Mutating a minibinder against a lipocalin family protein

The target is a lipocalin family protein from uncultured Jannaschia sp.

Target sequence: MRALVLLVALTACTPSTPVQTFRDPAVTIASKADFDAARFAGRWHEIARLEGAVACPLLDAGMAGHRLRLAETCVDGRRRRVARLVGPGRLALSDGTELWVLWIDADGRTAILASPDGGIARILDRQPYVAEDRWRAALAVLEFNGFRTDALAVTSAAAGRIGDYPK

Starting binder sequence: MKKVKIYRSIEEPSEKGYAITKTEKLTKKERKFVIKELRKLIKRLKNPYLKRFIRLYIRLLENGVSGGSLILSPEDFEFEEIEEIEL

All structures and effects on binding described here are computer predictions, not laboratory measurements.

The first mutant, R59W with N63W, ranks lower than the starting design, which remains the reference. Both positions lie in the binder's second helix. Arg59 touches the target's Ala140 and forms a salt bridge with its Glu143, whereas Trp59 lies across Arg136, Ala137 and Ala140. Trp63 keeps the asparagine's contact with target Arg136. The binder shifts, perhaps to accommodate two bulky rings one turn apart.

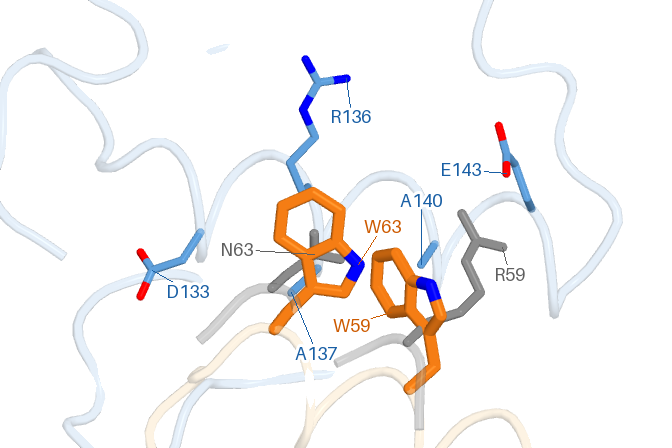
R59W and N63W, with old side chains gray, new ones orange, and target Asp133, Arg136, Ala137, Ala140 and Glu143 blue. The close-ups each come from a single predicted structure, whose polar contacts are dashed; the discussion ignores those that don't recur across predictions.

R59S alone ranks level with the reference and is not kept. Serine loses the salt bridge to target Glu143 and only grazes Ala140, which suggests that the charge pair contributes little.

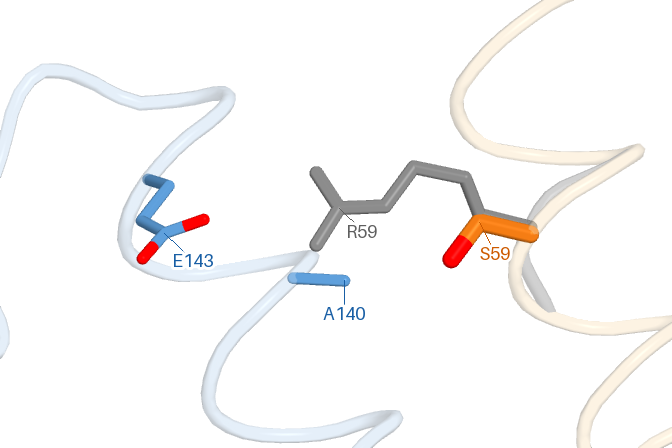
R59S beside target Ala140 and Glu143.

L56D, in the same helix, underperforms in silico. The binder's Leu56 rests on a nonpolar patch formed by target Ala140, Val141 and Phe144, while aspartate reaches only Phe144. The binder moves, and its Arg52 loses hold of Phe144. A carboxylate is probably costly here because the patch cannot replace its hydrogen bonds to water.

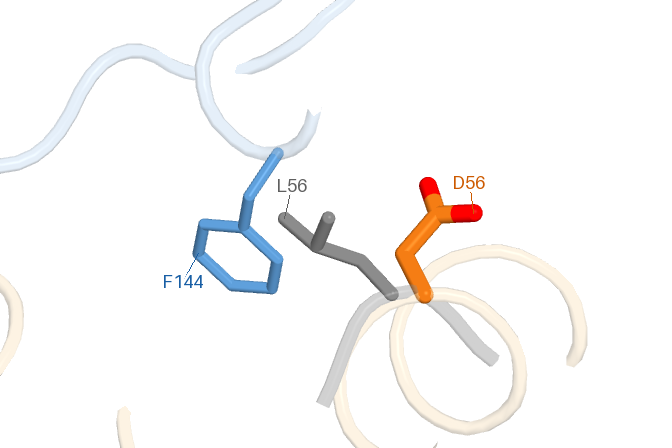
L56D near target Phe144, with the old binder overlaid on the new pose.

With R59E and L60E, the design is expected to be a much weaker binder. Glu59 gives up the salt bridge and brings a like charge toward target Glu143. Next along the helix, Glu60 exchanges leucine's nonpolar contact with target Ala137 for a hydrogen bond to Trp103. Charge repulsion and lost hydrophobic contact are both plausible causes, and this mutant cannot separate them.

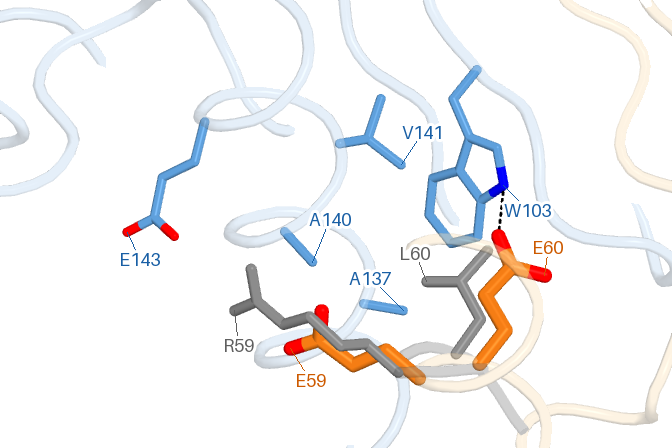
R59E and L60E with target Trp103, Ala137, Ala140, Val141 and Glu143.

The helix mutations R52L and L56Y together rank far lower. In the reference, Arg52 lies against target Phe144 and hydrogen-bonds to its backbone, a bond that a leucine side chain cannot make. Tyrosine adds bulk and a hydroxyl at a position facing nonpolar residues. Either could matter, but the mutant cannot be placed reliably on the target, so its contacts are unknown.

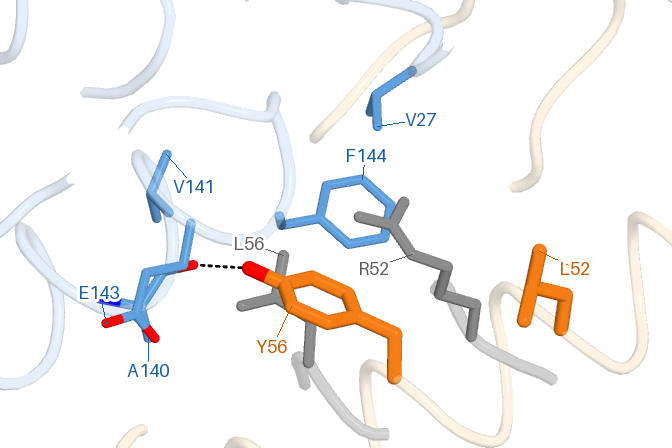
R52L and L56Y with target Val27, Ala140, Val141, Glu143 and Phe144.

Pairing R52Y with L72Y lowers the ranking. Tyr52 still touches target Phe144 but lacks the backbone hydrogen bond. In the binder's third strand, Leu72 meets both Ala30 and Phe144 of the target, whereas Tyr72 lies against Thr28 in a shifted complex. Both mutations thus remove an interaction with Phe144, which may explain the decline.

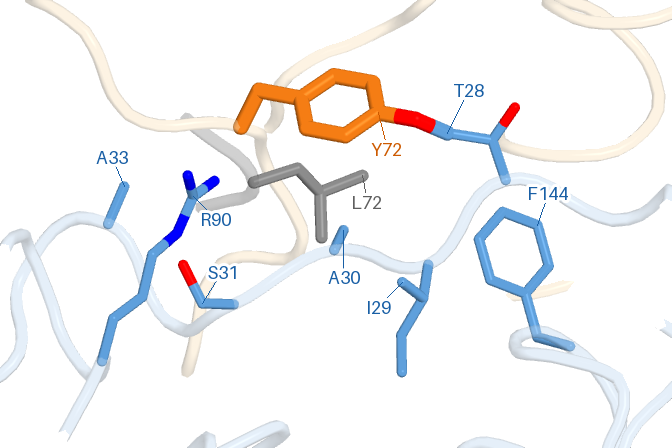
L72Y among target Thr28, Ala30, Arg90, Phe144 and their neighbours.

Two loop mutations, K16D and S69F, leave the ranking essentially unchanged and are set aside. Asp16 loses a faint contact with target Thr28. Phe69 forfeits serine's hydrogen bonds to target Lys32 and Asp34 and only brushes Lys32 and Trp103. Those bonds may matter little, or a new contact between binder Val65 and target Asp133 may compensate.

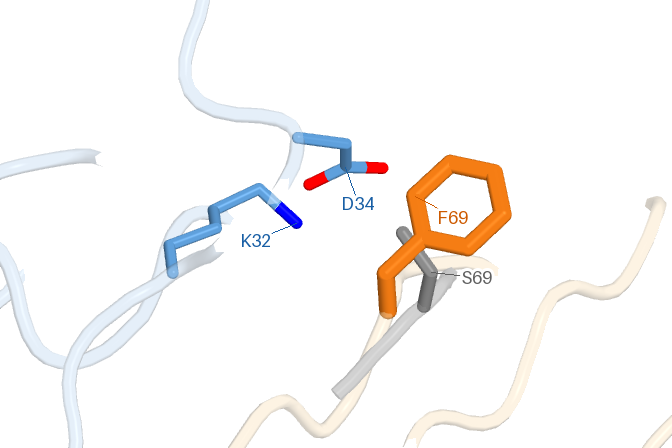
S69F beside target Lys32 and Asp34.

The mutant carrying N63L and I71V ranks higher and becomes the reference. On the binder's helix, Leu63 reaches target Ala137 as well as Arg136, and its nonpolar side chain plausibly suits the alanine methyl and the arginine's hydrocarbon stem. In the third strand, Ile71 touches target Ala33 and Asp34 and pairs with the Ala33 backbone, but Val71 only skims Ala30. The binder repositions, losing the salt bridge from its Arg59 while its Lys16 gains a hydrogen bond to target Thr28. Neither mutation can be credited alone.

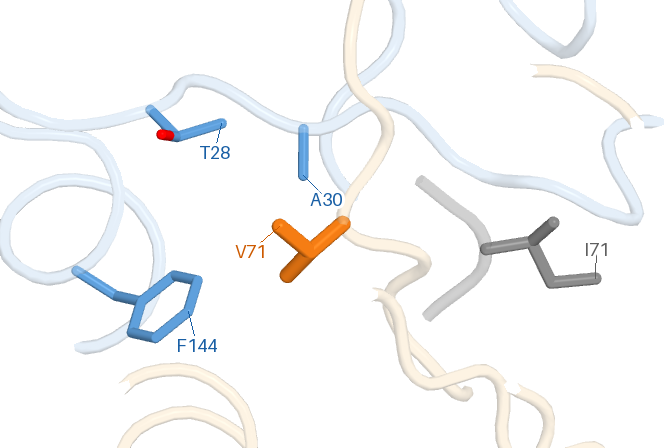
I71V with target Thr28, Ala30 and Phe144, the old binder superimposed on the new pose.

Adding L56F and R59K gives a design that outperforms the reference in silico, and both are carried forward. Phe56 covers the same target residues as leucine, Ala140, Val141 and Phe144, with a larger, aromatic surface that has no polar group. Lys59 settles against Ala140, which arginine now scarcely reaches. Fuller coverage of the target helix may underlie the gain, together with a new backbone hydrogen bond between binder Ser73 and target Ile29.

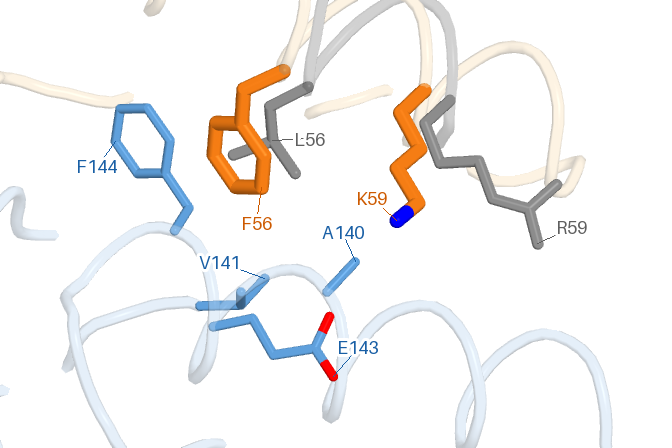
L56F and R59K facing target Ala140, Val141, Glu143 and Phe144.

G67P, in the loop after the binder's second helix, is expected to make a stronger binder and joins the reference. Glycine has only marginal contact with target Trp103, and proline adds just a light touch on Lys32. Nearby, however, binder Ser66 and Ser69 gain backbone hydrogen bonds to target Trp103 and Asp34, respectively. Proline restricts backbone rotation, so it may hold the loop in a shape suited to these bonds.

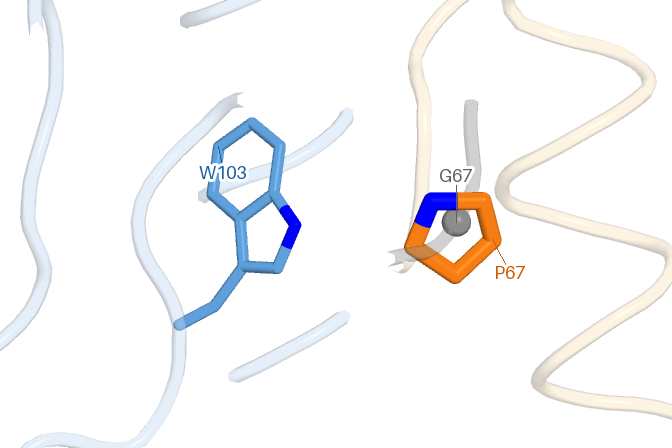
G67P near target Trp103.

G17A with P74D ranks higher, and both mutations are retained. Position 17, in the binder's second strand, has no lasting contact with the target as either residue. In a binder loop, Pro74 hardly reaches target Arg90, while Asp74 rests against Thr28. That contact may help, although an effect of alanine on the binder's own fold cannot be excluded.

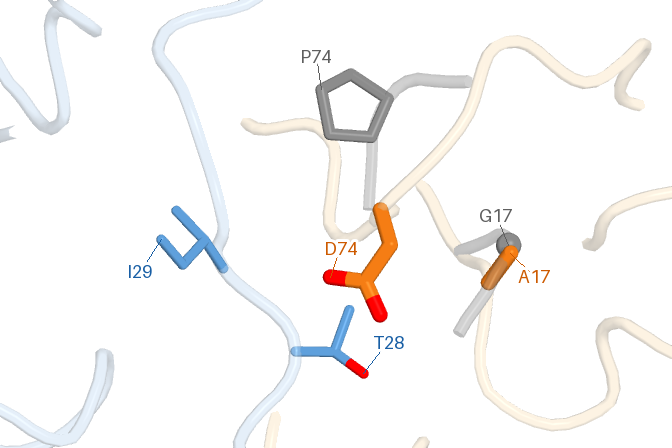
G17A and P74D with target Thr28 and Ile29, the old binder overlaid on the new pose.

The combination of F56V and L72T underperforms by a wide margin in silico. Val56 keeps target Phe144 but no longer reaches Ala140 or Val141. Thr72 keeps target Ala30 and gains a backbone hydrogen bond to Arg90, yet loses Thr28 and Phe144. Backbone bonds from binder Ser66 and Ser69 also disappear. These short, beta-branched side chains probably leave the hydrophobic centre of the interface underfilled.

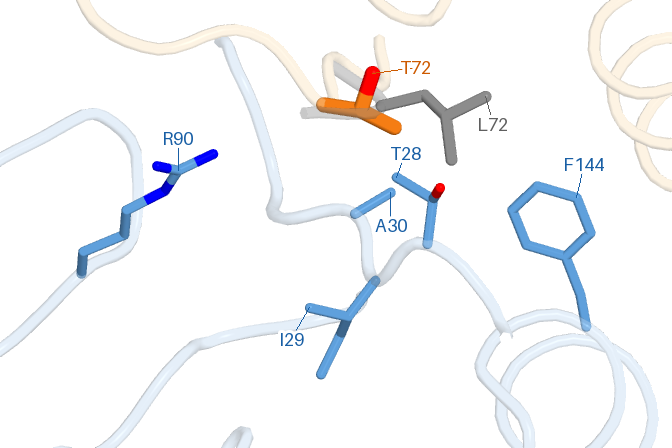
L72T among target Thr28, Ile29, Ala30, Arg90 and Phe144.

V71L with D74E ranks about the same, so the reference stands. By this stage, binder Val71 pairs with the backbone of target Ser31 and touches Ala33 and Pro88. Leucine preserves the pairing and the Pro88 contact but trades Ala33 for Arg90. Glu74 keeps target Thr28, adding Ile29 and a salt bridge to Arg23. The contacts do not explain why these additions bring no benefit.

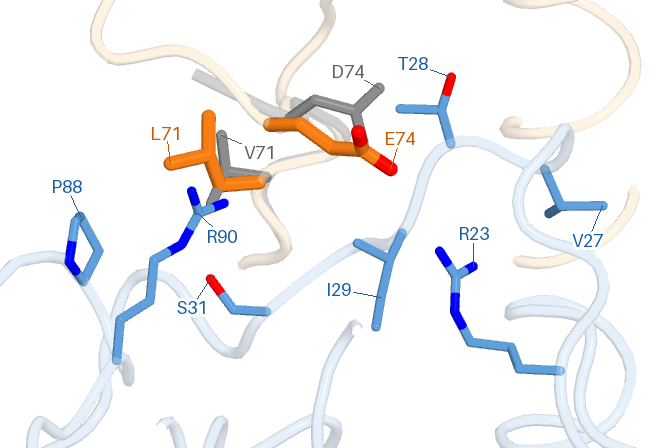
V71L and D74E with target Arg23, Thr28, Ile29, Ser31, Pro88 and Arg90.

F53M, in the second helix, ranks far below the reference. Both side chains touch target Phe144, so that contact alone does not account for the drop. Elsewhere, binder Lys25 leaves target Ala106, and binder Ser66 and Ser69 lose backbone bonds to target Trp103 and Ala33. The rigid ring may support the binder's shape or orientation in a way that flexible methionine cannot.

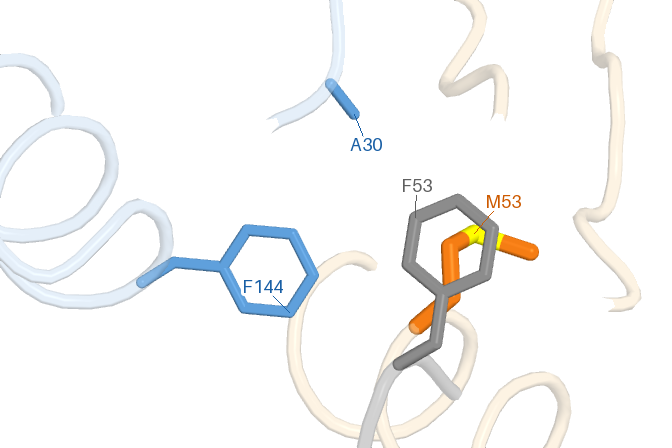
F53M beside target Ala30 and Phe144.

The loop mutations K22L and V65F yield what is expected to be a stronger binder, and both are kept. Lys22 has no consistent target contact, and Leu22 only grazes Asp34. Phe65 retains valine's contacts with target Trp103, Asp133 and Ala137 and extends to Arg134. Binder Leu60 moves from target Val141 to Trp103, and the backbone bond to Trp103 passes from binder Ser66 to Pro67. Closer packing around the tryptophan is a plausible explanation, though neither mutation is tested separately.

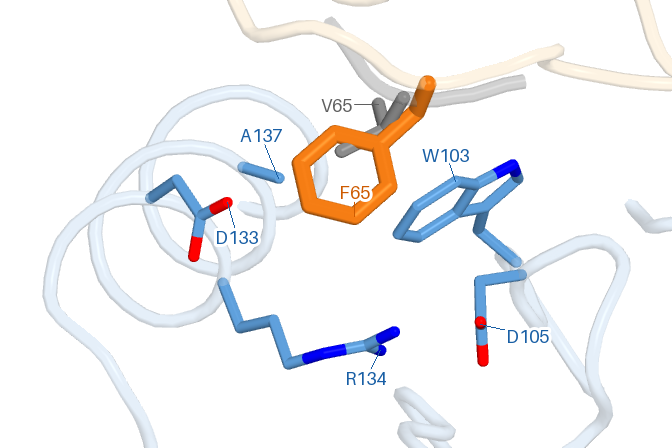
V65F among target Trp103, Asp105, Asp133, Arg134 and Ala137.

This mutant is the best design overall, ranking far higher than the start with a confidently predicted interface. It carries G17A, K22L, L56F, R59K, N63L, V65F, G67P, I71V and P74D.

Final binder sequence: MKKVKIYRSIEEPSEKAYAITLTEKLTKKERKFVIKELRKLIKRLKNPYLKRFIRFYIKLLELGFSPGSLVLSDEDFEFEEIEEIEL

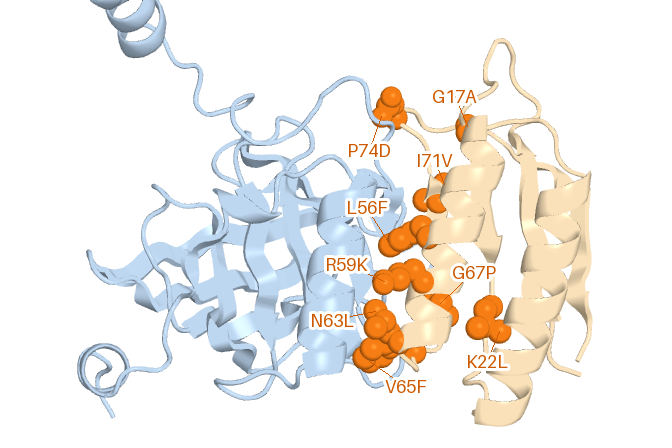
The final complex, with the target pale blue, the binder pale orange and side chains that differ from the start shown as orange spheres.

For this target, the predictions favor large nonpolar side chains around its Phe144, supplied by binder Phe53, Phe56 and Leu72, with Arg52 bonding to the Phe144 backbone. They favor continuing that surface with binder Leu60, Leu63 and Phe65 toward target Ala137 and Trp103. A proline at binder position 67 is preferred, ahead of a stretch in which Ser69, Val71 and Ser73 pair with the backbone of target Ala33, Ser31 and Ile29. Salt bridges from binder positions 59 and 74 appear to add little.

The clearest things to avoid in the binder are aspartate at 56 and methionine at 53. On the less direct evidence of paired mutations, the predictions also disfavor replacing Arg52 while placing tyrosine at 56 or 72, shrinking both 56 and 72, and introducing glutamates at 59 and 60 or tryptophans at 59 and 63.